# Designing a nanobody against a YdaT domain-containing protein

The target is a bacterial toxin YdaT domain-containing protein. Its binding site spans helices and a neighbouring loop rich in acidic residues.

Target sequence: MEQQIQALKAEVLAWATERGQEYVAIEISRMFFLLNEDIGSVHLHKIEDEEGNADWKSIYNNRQQLFRWLRGDSKASLRNVLALSSAIKAALPAERRARVNGETINYLVSIASKEFAAAISSVLLDDGDMSQRISGAVAALHAIRPHHHRLTTV

Starting nanobody (VHH): QVQLQESGGGLVQAGGSLRLSCAASRSNSTLFRTNWYRQPPGMQRELVATILSVYLEKYADSVKGRFTISRDRARNTVYLQMNSLKPEDTGVYYCNAAVFYTDGPDNYEYWGQGTQVTVSS

A model of the two together, with the target as the first chain:
């Protein structure tokens, strides 16, 4: 449990380094409310007003609160991260979520399959996306290679 | 500077489908309230669909059941899927959104330049 929470924290912190803490806080907040988790033990502020505009104070407060917990190692910080774990997983990019769940190769194979199917469809329909779809399929196949050589067939 | 870019317009036969996209030019920005408007030839611009950040969706009566607004968080893009298109759906479609970005102004609202949708009978 604690080891799984540390892996989740590590992926969120790396995500924040890439995209910024405010972006990450916004996405986790969106998932928190989409999943109706505001009735649980942890509370985040709504990040938009009734007209759909950004609530800057709430975004700032959610960011401060979330990253305090993610950097902390206290029992309270770990409990709060655990309580947010569903929202955090839903917010994470699919590749990072797959790493947290131990499913990296399955994710990469599924992407390659999807991109291959899209490339085939583009060729068959003679649409304007053919070159882009082919490039995407090639990139997805290449991404599998570093993980493939050590897998047993299952 | 933030700019909204619409894409996906074009010519389609009645009964066909198109998917419009709206994205902000700045990668560290986030679209909040996002609207699709359309302007038929010789008429005033009218609201077609709205999506809030928490995925509450609203539609004009004339497009309910045929159009779907949706958000792709990973691409920071809002879509308008238009099915069962009719000649009456012809017009220029505009994206309008509230955009948040670091050090950006509060209450800032952006418009795209529009994309033409033409539905032939």
């Amino acid at each position: 449990m604690e080891q799984q929470i540390q892996a989740l924290k590590a992926e969120v912190l790396a995500w924040a380094t890439e995209r910024g803490q405010e972006y990450v806080a916004i996405e986790i907040s969106r998932m928190f409310f989409l999943l109706n988790e505001d009735i649980g033990s942890v509370h985040l502020h709504k990040i938009e007003d009734e007209e759909g505009n950004a609530d800057w104070k709430s975004i700032y407060n959610n960011r401060q609160q979330l990253f305090r917990w993610l950097r902390g190692d206290s029992k309270a910080s770990l409990r709060n991260v655990l309580a947010l774990s569903s929202a955090i997983k839903a917010a994470l990019p699919a590749e990072r979520r797959a790493r947290v769940n131990g499913e990296t190769i399955n994710y990469l194979v599924s992407i390659a399959s999807k991109e291959f199917a899209a490339a085939i469809s583009s060729v068959l329909l003679d649409d304007g996306d053919m070159s882009q779809r082919i490039s995407g399929a090639v990139a997805a196949l290449h991404a599998i290679r570093p993980h493939h050589h050590r897998l047993t067939t299952v | 500077q933030v700019q909204l870019q619409e894409s996906g317009g074009g010519l389609v036969q009645a009964g066909g489908s198109l998917r419009l996209s709206c994205a902000a030019s700045r990668s560290n920005s986030t679209l909040f309230r996002t609207n699709w408007y359309r302007q038929p030839p010789g008429m005033q611009r009218e609201l077609v669909a709205t999506i809030l950040s928490v995925y509450l969706e609203k539609y004009a009566d004339s497009v309910k059941g045929r159009f779907t607004i949706s958000r792709d968080r990973a691409r920071n893009t809002v879509y308008l899927q238009m099915n069962s298109l009719k000649p009456e759906d012809t017009g220029v479609y505009y994206c309008n959104a509230a955009v948040f970005y670091t050090d950006g102004p509060d209450n800032y609202e952006y418009w795209g330049q529009g994309t033409q949708v033409t539905v032939s009978s």

Every complex described here is modelled, and every outcome is a prediction from those models rather than a measurement. Residues are numbered sequentially along each chain, not by an antibody scheme. Each variant is built on, and compared with, the best design so far, called the current lead.

## L56R

Our model suggests that L56R enhances recognition of the target. Leu56, in the binder's CDR2, has no lasting contact, whereas Arg56 hydrogen-bonds to the backbone of target Glu50. Binder Arg33 loses its bond to the target's Glu51 backbone. A long, positive side chain probably suits this acidic loop. The edit is kept.

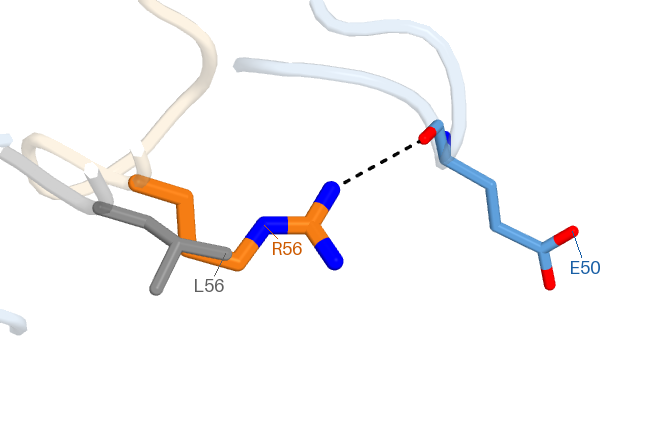
L56R beside target Glu50, with the old side chain in gray, the new one in orange and the target in blue. The close-ups each come from a single predicted structure, whose polar contacts are dashed; the text follows the consensus of the predictions, so the two can differ.

## F32D

Variant F32D is predicted to be a severely compromised binder and is dropped. Phe32, in CDR1, rests against target Ile26, Ile47, Glu48, Asn53, Ala54 and Ile59. The variant cannot be placed reliably on the target, plausibly because this largely nonpolar patch near an acidic residue is a poor home for a carboxylate.

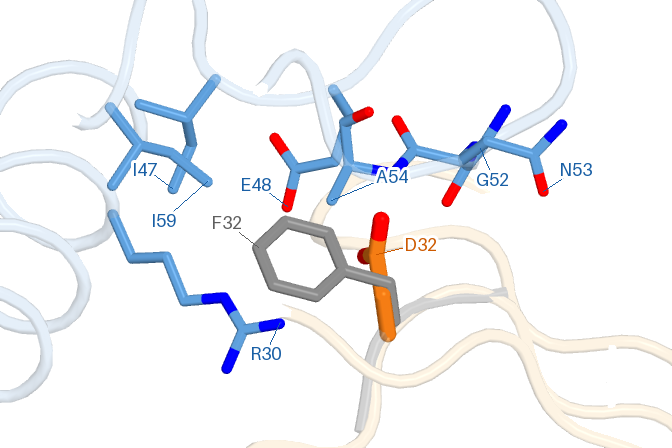
F32D laid onto the earlier design's pose, near target Ile47, Glu48, Ala54 and Ile59.

## L31R

With L31R, predicted binding suffers badly, so Leu31 stays. This CDR1 residue hydrogen-bonds through its backbone to target Arg30, and the variant yields no trustworthy complex. Arginine could make the same backbone bond, so the contacts do not explain the loss.

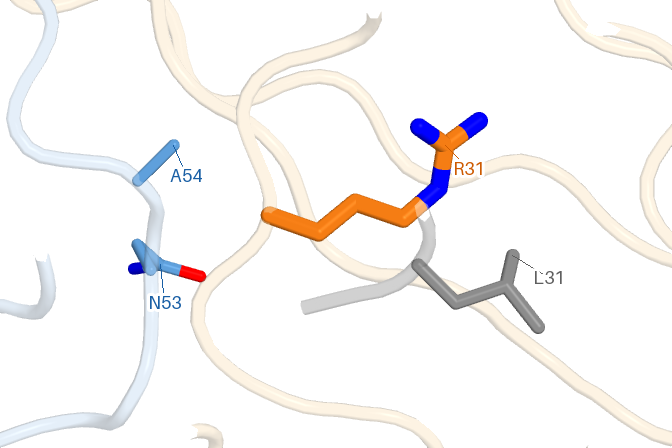
L31R laid onto the earlier design's pose, near target Asn53 and Ala54.

## T30I

The binder bearing T30I is predicted to outperform the current lead, and replaces it. In CDR1, Thr30 lies against target Ile26, while Ile30 also reaches Tyr23. Covering more of this nonpolar helix face probably accounts for the gain.

Elsewhere, binder Arg33 regains its bond to the target's Glu51 backbone. Binder Arg56 and Asp106 lose their bonds to target Glu50 and Trp56, respectively, and binder Phe32 leaves target Asn53.

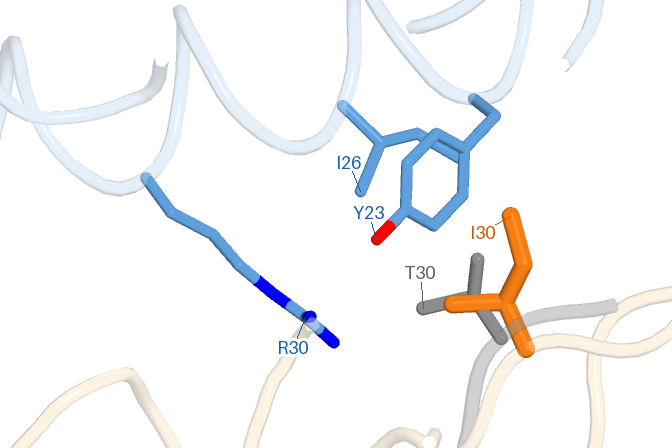
T30I with target Tyr23, Ile26 and Arg30.

## F32E

Our model suggests that F32E greatly hinders recognition of the target, and it is discarded. Binder Phe32 touches target Ile26, Ile47, Glu48 and Ala54, but the glutamate variant has no dependable placement. As with aspartate, burying a polar group here is probably costly, and extra length does not help.

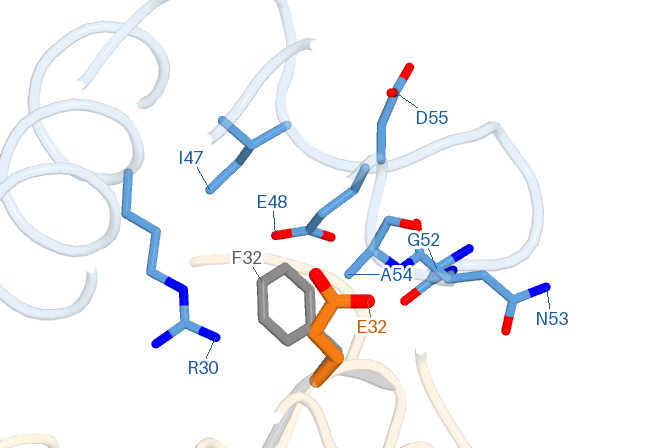
F32E laid onto the earlier design's pose, near target Arg30, Ile47, Glu48 and Ala54.

## P105R/N107F

Variant P105R/N107F behaves as a much poorer binder in the model, and neither CDR3 edit is kept. Pro105 only grazes target Trp56. Arg105 leans on that ring and forms a salt bridge with target Glu22, but also approaches the positive target Arg63. Asn107 touches target Ala54 and hydrogen-bonds to its backbone, whereas Phe107 lies against target Asn53.

Binder Ser53 also gains a bond to target Arg30, and binder Arg73 loses its backbone bond to target Tyr23. Repulsion or lost hydrogen bonds may outweigh the salt bridge, but the effects of the two edits cannot be separated.

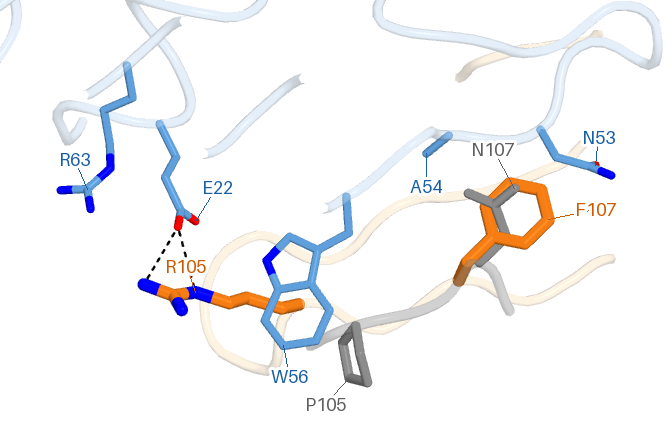
P105R/N107F with target Glu22, Asn53, Ala54, Trp56 and Arg63.

## F32Y

With F32Y, computed binding suffers sharply, and the edit is rejected. Tyrosine only adds a hydroxyl to the binder ring that sits among target Ile26, Ile47, Glu48 and Ala54, yet no convincing complex emerges. The pocket may lack either room or a hydrogen-bond partner for that group.

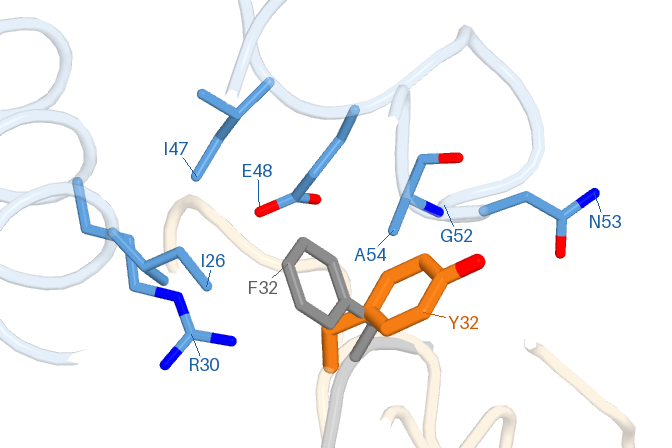
F32Y laid onto the earlier design's pose, near target Ile26, Ile47, Glu48 and Ala54.

## S53L/Y55L

The binder bearing S53L/Y55L outperforms the current lead in the model, and both CDR2 edits carry forward. Ser53 and Tyr55 merely brush target Glu48 and Leu34, respectively. Leu53 fits against target Arg30 and Ile47 and bonds through its backbone to Glu48, while Leu55 settles on target Leu34. Closer nonpolar packing is a likely cause, though neither edit can be credited alone.

Binder Ser27 and Asn28 also gain hydrogen bonds to target Arg19. Binder Leu31 and Arg71 lose contacts with target Arg30, and binder Arg73 loses its backbone bond to target Tyr23.

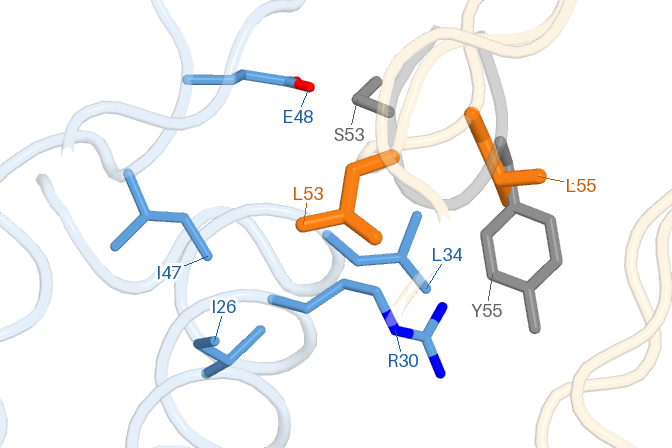
S53L/Y55L with target Ile26, Arg30, Leu34, Ile47 and Glu48.

## L52S/V54L

Our model suggests that L52S/V54L enhances recognition of the target, making this variant the current lead. In CDR2, Leu52 hardly meets the acidic loop, whereas the small, polar Ser52 hydrogen-bonds to target Glu48 and sits against Gly52. Leu54 retains Val54's contacts with target Arg30, Phe33 and Leu34 and its backbone bond to Glu48. It also extends over target Lys46, Ile47 and Glu48.

Together, the edits probably improve the fit across helix and loop. CDR1 shifts too: Ile30 reaches target Glu27, Phe32 trades target Ile47 for Trp56 and Ile59, and the binder's Ser27 and Asn28 lose their bonds to target Arg19.

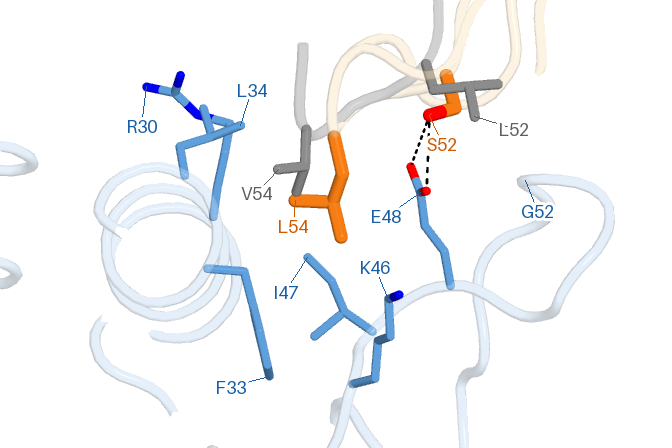
L52S/V54L with target Arg30, Phe33, Leu34, Lys46, Ile47, Glu48 and Gly52.

## N107D

Variant N107D is predicted to be equivalent to the current lead and is not kept. Asn107, in CDR3, now hydrogen-bonds to target Trp56, while Asp107 finds no stable partner. That bond seems to contribute little.

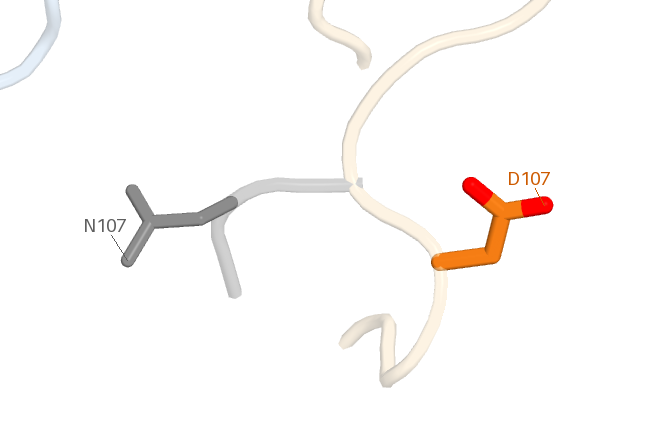
N107D with the old binder laid onto the new pose and no target residue close enough to draw.

## R33K

With R33K, predicted binding is essentially unaffected, so Arg33 stays in CDR1. Both side chains lie against target Gly52, but lysine bonds to the target's Glu51 backbone instead of Asn53. Binder Asp106 loses its bond to target Tyr60. The loop appears to accept either hydrogen-bond donor.

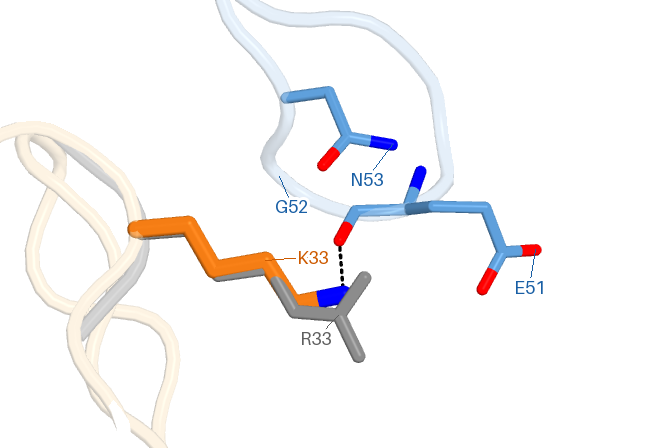
R33K with target Glu51, Gly52 and Asn53.

## N28D

The binder bearing N28D is expected to perform like the current lead, which remains in place. Either CDR1 residue rests against target Arg19. The added negative charge forms no salt bridge with it, which may be why nothing is gained.

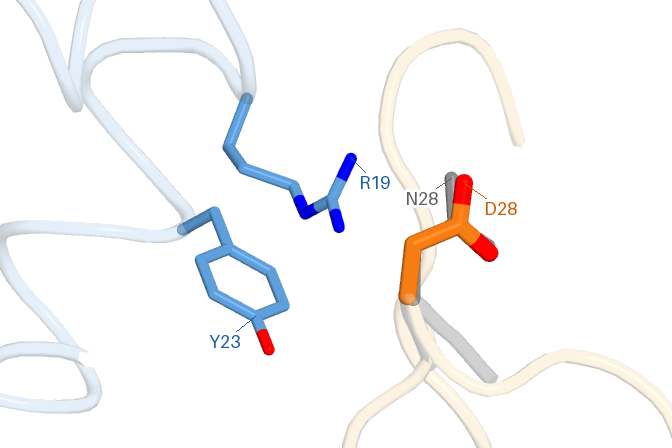
N28D with target Arg19 and Tyr23.

## Y108E

Our model suggests that Y108E has no clear effect on recognition, and it is not adopted. Neither tyrosine nor glutamate at this CDR3 position engages the target consistently, which probably explains the tolerance.

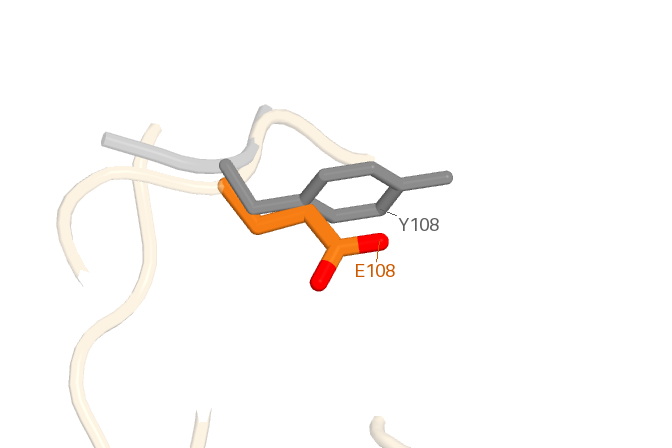
Y108E, with no target residue close enough to draw.

## F32L

Variant F32L binds about as well as the current lead in the model, and Phe32 is retained. The phenyl ring touches target Ile26, Ala54, Trp56 and Ile59, while leucine keeps only Trp56. Alongside the earlier edits here, this suggests that nonpolar character matters more than aromaticity.

Hydrogen bonds also rearrange. Binder Asn28 replaces binder Thr102 as a partner of target Arg19, and binder Arg73 switches from target Tyr23 to the Ala91 backbone. Binder Arg71 approaches the like-charged target Arg30.

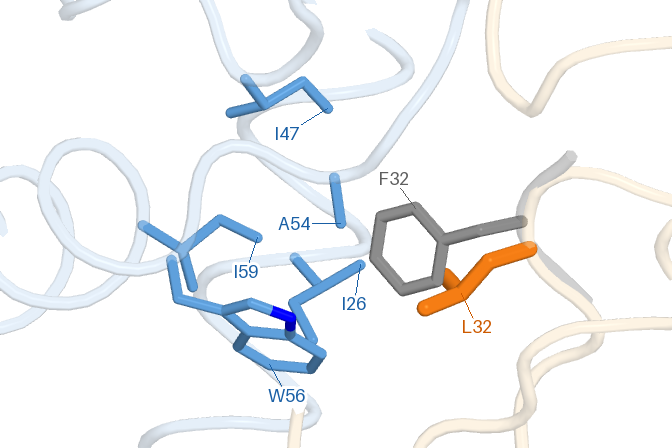
F32L with target Ile26, Ile47, Ala54, Trp56 and Ile59.

## S29N

With S29N, modelled binding is about the same, and the edit is left out. Ser29, in CDR1, only skims target Tyr23, and Asn29 holds no contact, so little seems to depend on this side chain.

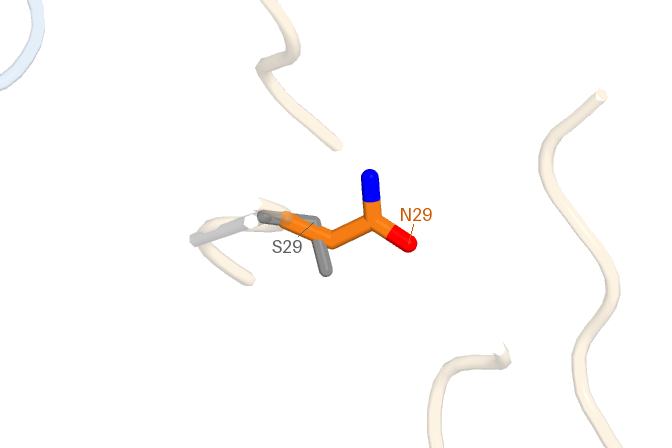
S29N, with no target residue close enough to draw.

## R56K

The binder bearing R56K is predicted to match the current lead, so Arg56 stays. The arginine now bonds to the backbone of target Asp49, close to the positive target Lys46. Lysine bonds to the target's Glu50 backbone instead. Either long, positive donor apparently suits the loop.

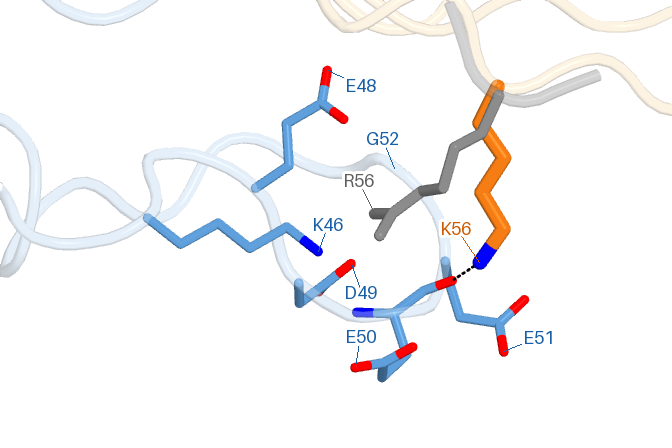
R56K with target Lys46, Glu48, Asp49, Glu50, Glu51 and Gly52.

## R33Q

Our model suggests that R33Q leaves recognition much as it is, and it is not carried forward. Like lysine, glutamine stays against target Gly52 and exchanges the Asn53 bond for one to the Glu51 backbone. Binder Asn107 gains packing with target Trp56, and binder Arg56 moves clear of target Lys46. A positive charge appears unnecessary at position 33.

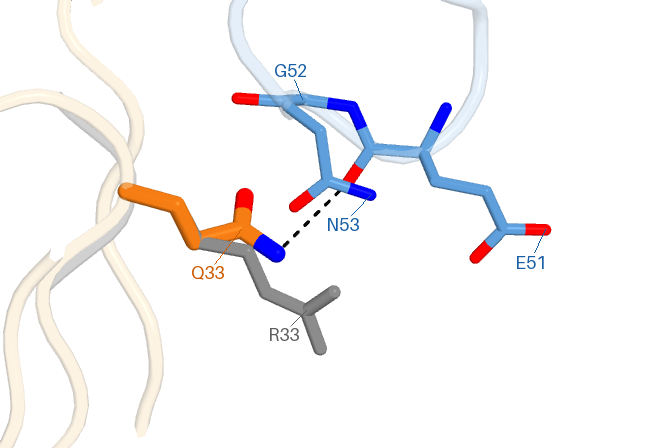
R33Q with target Glu51, Gly52 and Asn53.

## L53F/L55S

Variant L53F/L55S is predicted to be a far weaker binder and is dropped. Phe53 preserves Leu53's contacts with target Arg30 and Glu48 and adds Ile26 and Ile47, but Ser55 gives up target Leu34.

Binder Asn28, Ile30 and Ser52 lose packing against target Arg19, Glu27 and Gly52, respectively, while binder Arg33 gains a bond to the target's Glu51 backbone. Uncovering Leu34, crowding by the larger ring, or both could be responsible.

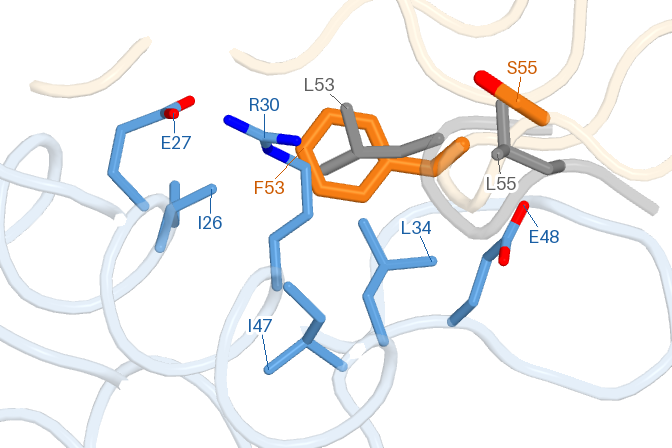
L53F/L55S with target Ile26, Glu27, Arg30, Leu34, Ile47 and Glu48.

## T30I/L52S/S53L/V54L/Y55L/L56R

The best design overall combines these edits. It is predicted to bind far better than the starting nanobody, and its interface is modelled with confidence.

Final sequence: QVQLQESGGGLVQAGGSLRLSCAASRSNSILFRTNWYRQPPGMQRELVATISLLLREKYADSVKGRFTISRDRARNTVYLQMNSLKPEDTGVYYCNAAVFYTDGPDNYEYWGQGTQVTVSS

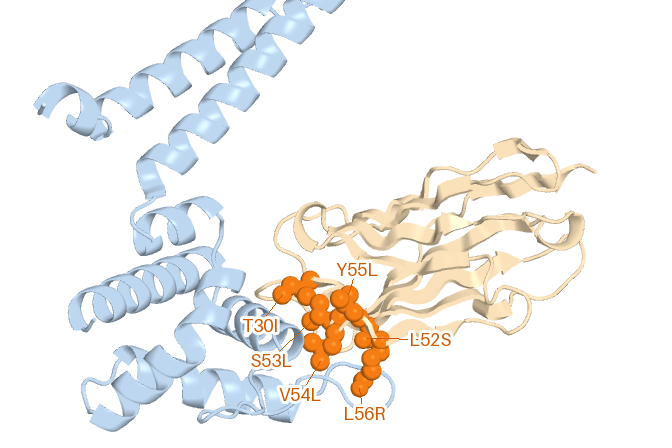
The whole final complex, with the target in pale blue, the binder in pale orange and side chains that differ from the start as orange spheres.

## What this target wants from a binder

The predictions favor a nonpolar core. In CDR1, Ile30 covers target Tyr23, Ile26 and Glu27, and position 32 takes phenylalanine or leucine. In CDR2, leucines at 53, 54 and 55 cover the surface around target Arg30, Phe33 and Leu34. CDR3's Phe100, never edited, lies against target Glu22, Tyr23, Ile26 and Trp56.

Along the acidic loop, they favor hydrogen-bond donors on the binder: serine at 52 (tested only with Leu54), arginine or lysine at 56, and arginine, lysine or glutamine at 33. The unedited binder residues Lys58 and Arg73 add salt bridges to target Glu51 and Glu27, respectively. The single edits at binder positions 28, 29, 107 and 108 make little predicted difference.

The predictions argue strongly against acidic residues or tyrosine at binder position 32, arginine at 31, and the pairs P105R/N107F and L53F/L55S, even though both pairs create new contacts.